Minibinder replacements against a Caldicellulosiruptor MarR family regulator

The target is a MarR family transcriptional regulator from Caldicellulosiruptor.

Target sequence: MELREKKIKLLKLLKEVSIKVRDALKYRGDDVEIPASHWMIMSVLDKNGEMKVGDLSNVLGLSNSTVSGILDKLEKLGYIERSRSTEDRRVVWVRTTQKFKDSLKKHFKEAEKQFENLLSKATEQEIDKIIEGFETLKNILDREQLEKF

Starting binder: PPSHFLFFFAVRSMDSETRARLVRFYRKIRRRRRRRRGDDDDDDEEEEEIDEEVFDLAFLLAMLYKALGKPAFDIALELLEEQ

Backbone model:
Amino acid sequence: MELREKKIKLLKLLKEVSIKVRDALKYRGDDVEIPASHWMIMSVLDKNGEMKVGDLSNVLGLSNSTVSGILDKLEKLGYIERSRSTEDRRVVWVRTTQKFKDSLKKHFKEAEKQFENLLSKATEQEIDKIIEGFETLKNILDREQLEKF
Amino acid sequence: PPSHFLFFFAVRSMDSETRARLVRFYRKIRRRRRRRRGDDDDDDEEEEEIDEEVFDLAFLLAMLYKALGKPAFDIALELLEEQ
Repeated sequence: MELREKKIKLLKLLKEVSIKVRDALKYRGDDVEIPASHWMIMSVLDKNGEMKVGDLSNVLGLSNSTVSGILDKLEKLGYIERSRSTEDRRVVWVRTTQKFKDSLKKHFKEAEKQFENLLSKATEQEIDKIIEGFETLKNILDREQLEKF
Repeated sequence: PPSHFLFFFAVRSMDSETRARLVRFYRKIRRRRRRRRGDDDDDDEEEEEIDEEVFDLAFLLAMLYKALGKPAFDIALELLEEQ
């Protein structure tokens, strides 16, 4: 196999592995599923703490109406709460709730369990080979980025 | 879901510029897929399907960032945007 063909195969494997990992990590319980766009909003909000709705829209590059619709759904689920500023009634603050923070703990436990199951049949030698491969790839990519600059 | 959890923490770990680029990518691909389908009436299951397909790409980018760093994210993002 030529080097060019090996590089193409590597890229395909990275994509295929990512899809397989995501599929293996999907939760199929009765819980209401939160779309990916909602998780992006939750990530920004949790990172920054309390935010104005307008600032959240700007950071995400989404319209105010789009963000408002997403916040309505998240508020119904109990994951966020809104409050109106007493100083300027046009200002609405948004923050994550304790229910959301508790949900993070639950998901972390589930992720740990599923990672253990996903690789439960892998040998230590197989895991070591995978780690070595990813470390090599990371080093290559880090060198390429530095040379660009 | 555990995949959403991994996505959440990967995105949370990004610097603000990288996170903004991921959001713009998500919006760009989502808009492109909507135009291709020609839908002007959104039902919840159809929106969920489109969101999940775009999420597969966003998840790949987030995992590359966590596993291999910003250079892997930048390269993968550029390649995916050209499609």

All structures and binding changes here are computed predictions, not measurements.

Round 1. If the binder takes on F5Y, its engagement with the target will likely be greatly enhanced. In helix 1, F5 lies against target H107 and F108. Y5 instead meets target W39, L104 and H107, and hydrogen bonds to S103 and H107. Tyrosine probably suits this partly polar patch because it adds a hydroxyl while keeping the ring. F5Y enters the baseline.

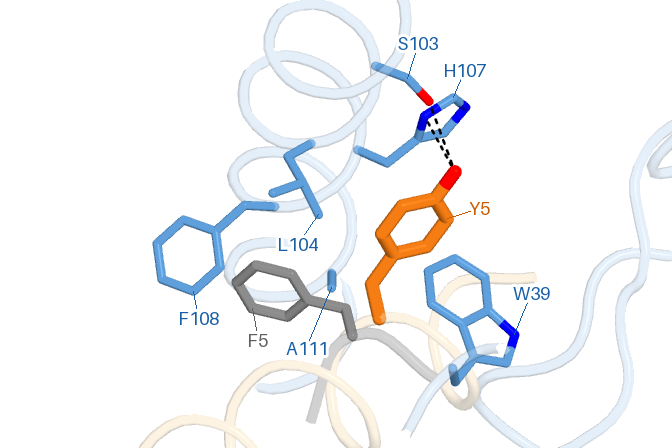
F5Y near target W39, S103, L104 and H107, with the old side chain gray, the new one orange and target residues blue. Throughout, dashed lines are the polar contacts of just the one model drawn; only those that persist from model to model count as bonds in the text.

Round 2. With Y5P/E52Q in place, predicted binding falls sharply. No reliable complex emerges, so the old contacts are the only guide. Proline removes the Y5 ring and can distort helix 1, while glutamine cannot keep the salt bridge from E52, in helix 3, to target R22. Either could be responsible.

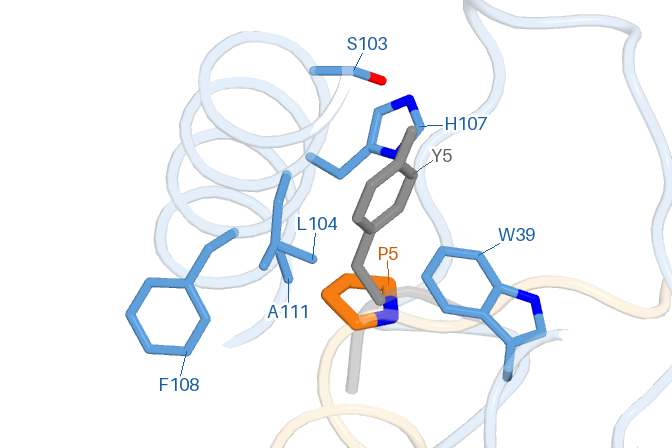
Y5P beside target W39, S103, L104 and H107.

Round 3. Introduced into this binder, F9Y/R19Y is a predicted improvement. Position 9 touches target F108 with either ring. In helix 2, R19 contacts target V44 but sits near the like-charged K47. Y19 rests against both, and hydrogen bonds to target S43 and the backbone of S43 and V44. Trading repulsion for hydrogen bonds is a plausible cause, though neither replacement is tested alone. Both join the baseline.

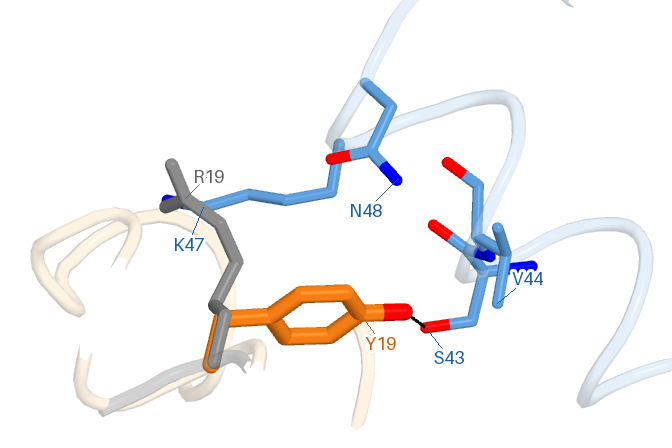
R19Y among target S43, V44, K47 and N48, with the old binder laid onto the new pose.

Round 4. The binder with Y5L/R12W is predicted to be a much weaker hit than the baseline. L5 only grazes target F108, losing tyrosine's hydrogen bond to S103 and its contacts with L104 and H107. Also in helix 1, W12 reaches target L104 but gives up arginine's salt bridge to D46. Both losses may contribute.

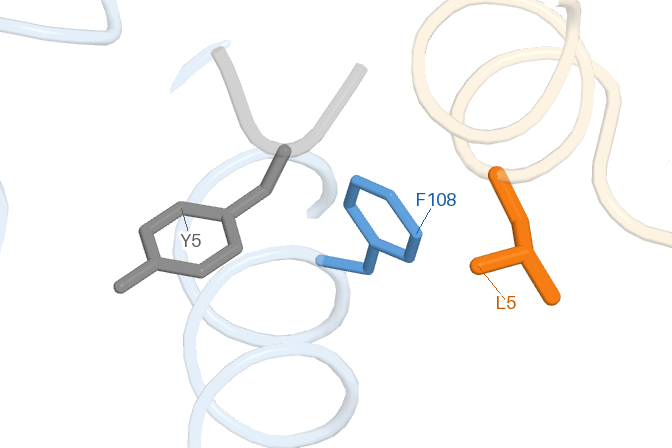
Y5L near target F108, with the old binder laid onto the new pose.

Round 5. The computed outcome of P2K/L6R/Y26I is a large loss. The model cannot place this variant with confidence. In the baseline, P2 touches target L25, R28, A111 and Q114, L6 meets A111, and Y26 lies against M40 and L60. Long, positive side chains probably fit poorly in the largely nonpolar contacts of helix 1, but losing the helix 2 ring could matter as much.

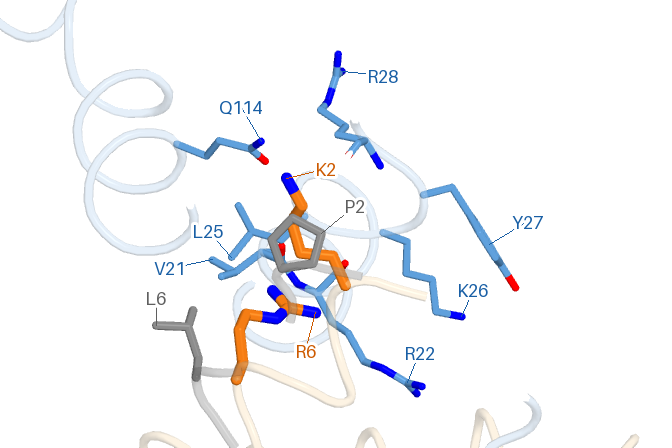
P2K/L6R near target L25, R28 and Q114, with the variant laid onto the earlier design's pose.

Round 6. If the binder takes on Y9F/R12W, its engagement will likely be impaired. F9 keeps the contact with target F108. W12 retains the backbone hydrogen bond to target K47 but again loses the D46 salt bridge. That repeated loss suggests position 12 needs its charge, although the missing hydroxyl at position 9 may also count.

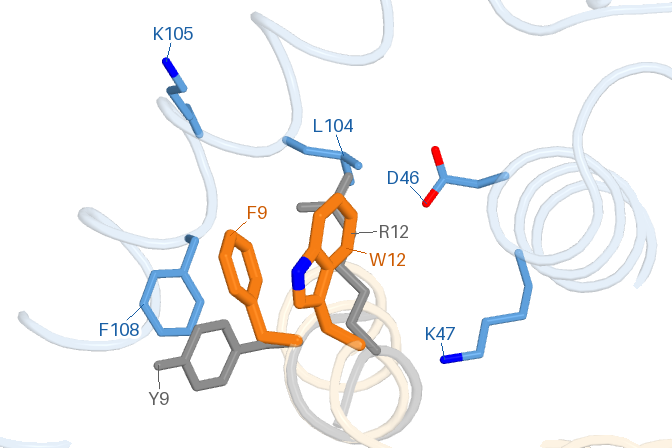
Y9F/R12W beside target D46, K47 and F108.

Round 7. With P1S/F8N/L60Y in place, predicted binding rises. At the N terminus, S1 only brushes the target where P1 contacted K26 and W39. F8 spans target W39, M42, S43, D46, F100 and L104; the smaller N8 keeps just W39 and L104 but adds a hydrogen bond to W39. In helix 3, Y60 extends leucine's contacts with target K15 and S18 to L14. The new bond or the larger ring could explain the gain, and all three replacements carry forward.

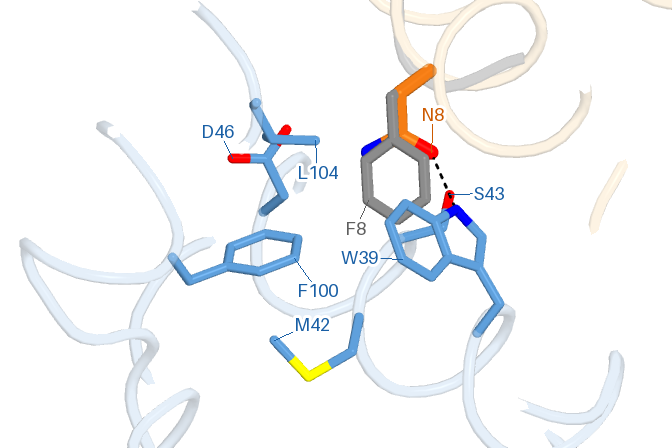
F8N among target W39, M42, S43, D46, F100 and L104.

Round 8. Introduced into this binder, D41P/L57D/A58V is a predicted setback. Loop position 41 makes no lasting target contact either way. In helix 3, D57 turns a faint contact with target K15 into a salt bridge, and V58 just reaches target M40. The bridge does not rescue the set, perhaps because aspartate and valine favor helices less than the residues they replace. The hydrogen bond from binder N8 to target W39 also disappears.

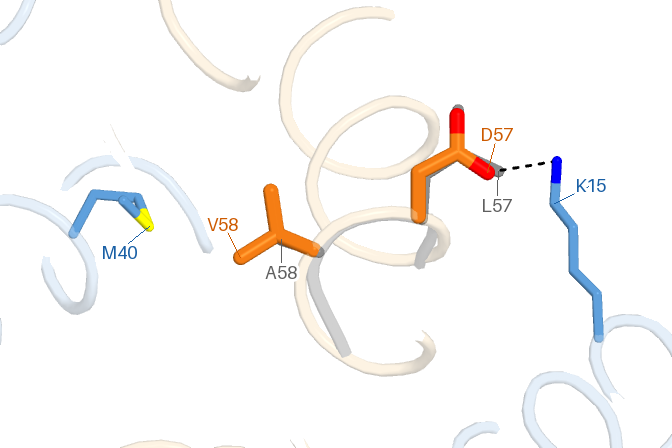
L57D/A58V near target K15 and M40.

Round 9. The binder with E47M is predicted to be a comparable hit to the baseline. Neither side chain at this helix 3 position stays in touch with the target, which probably explains why removing the charge matters little. The baseline is unchanged.

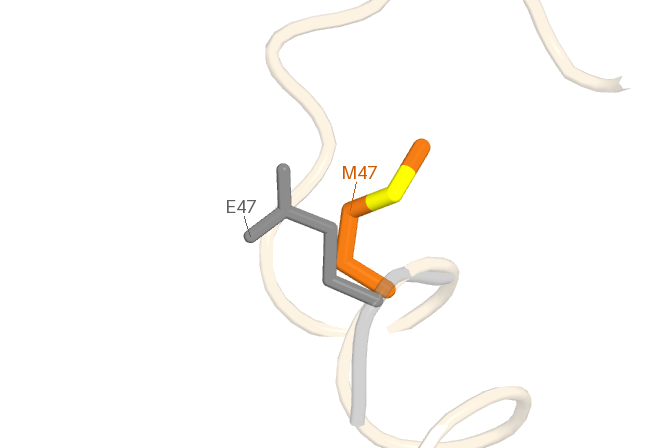
E47M, with no target residue close enough to draw.

Round 10. The computed outcome of D51P is a large loss. D51 only skims target A36 and S37, and P51 has no stable contact. Binder E52 also loses target A36, and the N8 bond to W39 goes. Proline lacks a backbone amide hydrogen, so the likely problem is a disturbed helix 3 next to a residue that engages the target.

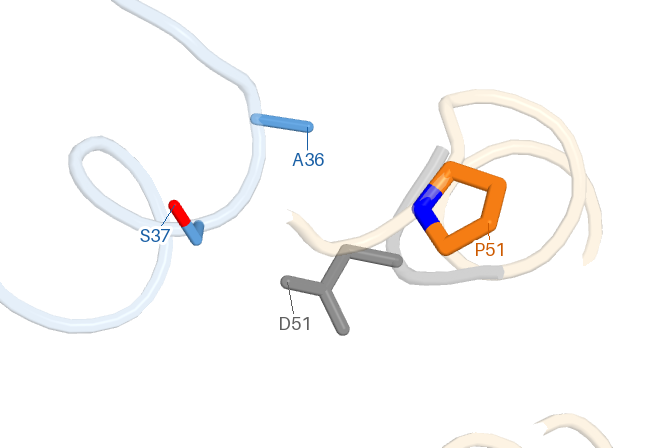
D51P beside target A36 and S37.

Round 11. If the binder takes on H4G/Y26F, its engagement will likely be severely impaired. In helix 1, H4 rests against target I34 and W39, while G4 scarcely reaches W39. F26 meets target M40 just as Y26 does. The lost histidine contacts are the more visible change, but this pair alone cannot show which replacement matters.

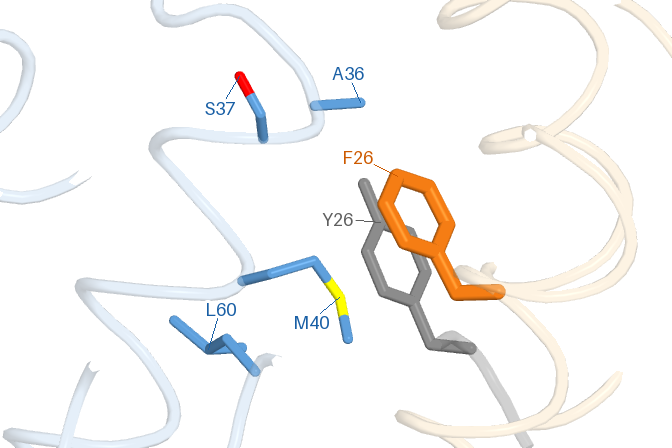
Y26F near target A36, S37, M40 and L60.

Round 12. With H4G/A67V in place, predicted binding stays about level. G4 again gives up most of histidine's contacts. In helix 3, V67 settles against target F134, whereas A67 only grazes K138. Either H4 is dispensable or the added nonpolar contact offsets its loss, which shifts suspicion in round 11 toward Y26F. Neither replacement is kept.

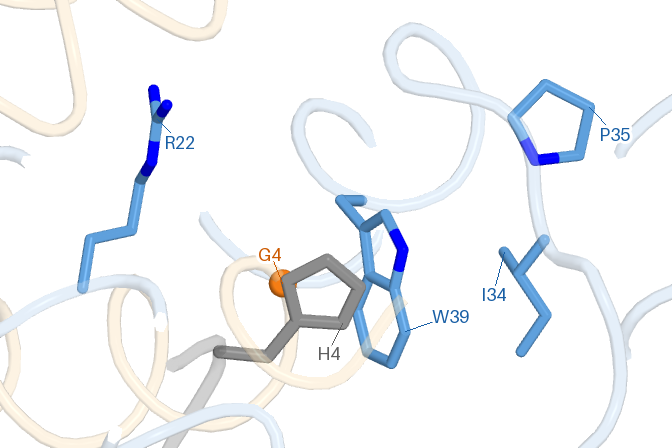
H4G near target I34, P35 and W39.

Round 13. Introduced into this binder, Y26F/A67V is a major predicted setback. V67 again reaches target F134, and F26 keeps M40. Since H4G and A67V are tolerated together but each fares badly with Y26F, the tyrosine hydroxyl appears important. The direct contacts at position 26 do not explain why.

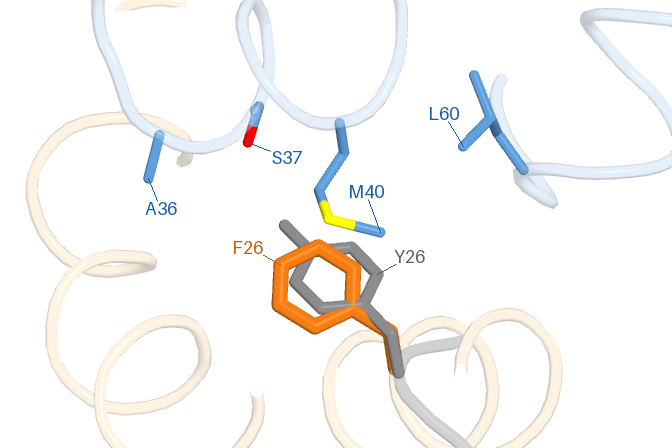
Y26F with target M40 and nearby A36, S37 and L60.

Round 14. The binder with H4G/Y26F/M63F is predicted to be a weaker hit than the baseline. G4 and F26 behave as before, while F63 in helix 3 makes fuller contact with target S18 than methionine does. The drop is smaller than in round 11, so the added ring may compensate in part.

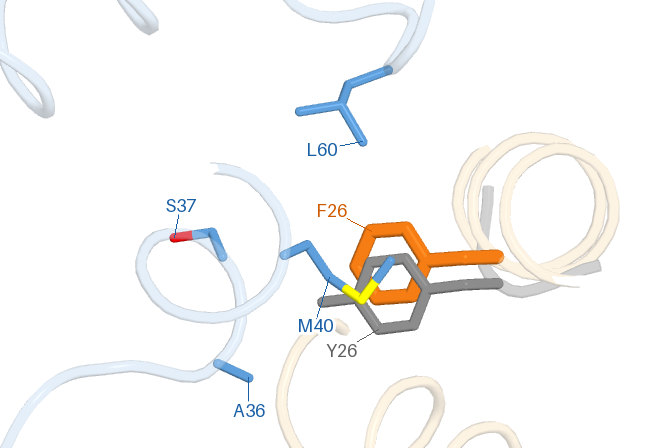
Y26F alongside target A36, S37, M40 and L60.

Round 15. The computed outcome of R27H/D56K/L68G is a large loss. No dependable pose is found. In the baseline, R27 in helix 2 hydrogen bonds to the target N58 backbone, D56 pairs with target R22, and L68 nestles against target F134, L137 and K138. Histidine has less reach, lysine would face a like charge, and glycine removes a nonpolar side chain. Any of these could contribute.

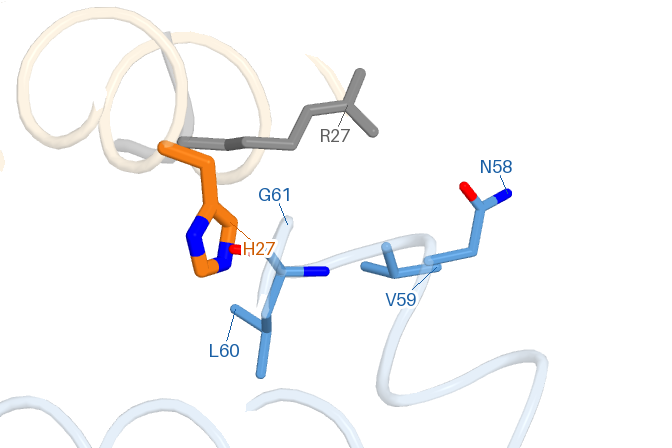
R27H near target N58, V59, L60 and G61, with the variant laid onto the earlier design's pose.

Round 16. If the binder takes on D44E, its engagement will likely be preserved. The replacement keeps the charge at a helix 3 position where neither residue has a persistent target contact, so little effect is expected. The baseline stays.

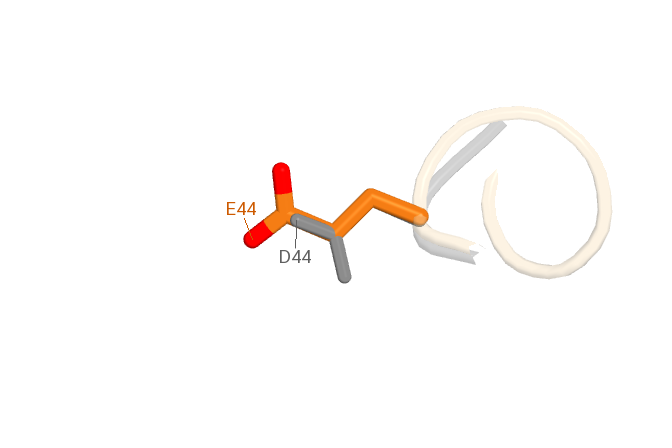
D44E, with no target residue near enough to show.

Round 17. With R12K/D51R/F55K in place, predicted binding falls steeply. The binder's placement becomes uncertain. K12 could in principle still pair with target D46, but K55 removes a ring that contacts target R22, A36, W39 and M40. Together with R51, it also adds positive charge near target R22. Lost packing and repulsion are both plausible, and the three replacements cannot be separated.

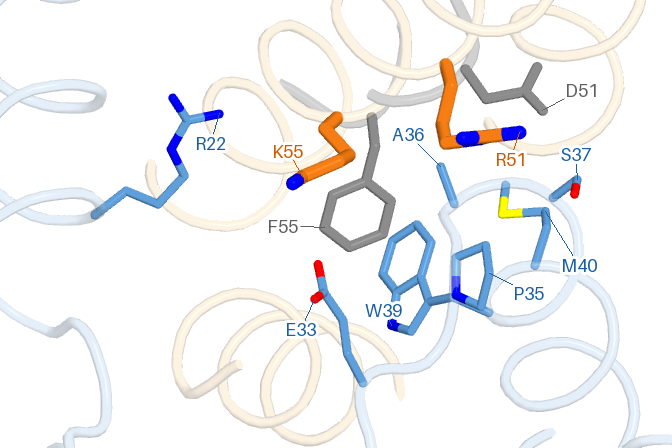
D51R/F55K near target R22, A36, W39 and M40.

The best design comes from round 7 and carries P1S/F5Y/F8N/F9Y/R19Y/L60Y. It has a confidently modelled interface and is predicted to bind far better than the starting binder.

Final binder: SPSHYLFNYAVRSMDSETYARLVRFYRKIRRRRRRRRGDDDDDDEEEEEIDEEVFDLAFYLAMLYKALGKPAFDIALELLEEQ

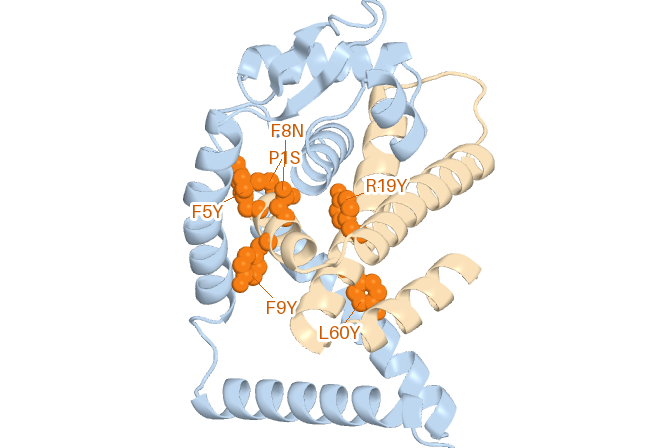
The final complex, with the target pale blue, the binder pale orange and side chains that differ from the start as orange spheres.

The predictions favor tyrosine at binder position 5, against target W39, L104 and H107. This is the only gain traced to a single replacement, although its early hydrogen bonds are not evident in the final model. They also favor Y19 bonding to target S43 and V44, and Y26 rather than phenylalanine beside target M40. N8 at target W39, Y9 at F108 and Y60 at L14 belong to favorable sets, with their individual contributions unresolved.

On evidence from combined replacements, the predictions also favor positive R12 opposite target D46, acidic E52 and D56 opposite target R22, and long R27 reaching the target N58 backbone. Nonpolar side chains appear suited to binder positions 2, 6, 55 and 68, with F55 against target W39 and M40, and L68 against F134 and L137. Binder positions 44 and 47 tolerate the changes tried. The predictions argue against proline at binder position 51 and, less directly, against losing the ring at 5, the hydroxyl at 26 or the charge at 12, or placing positive charge near target R22.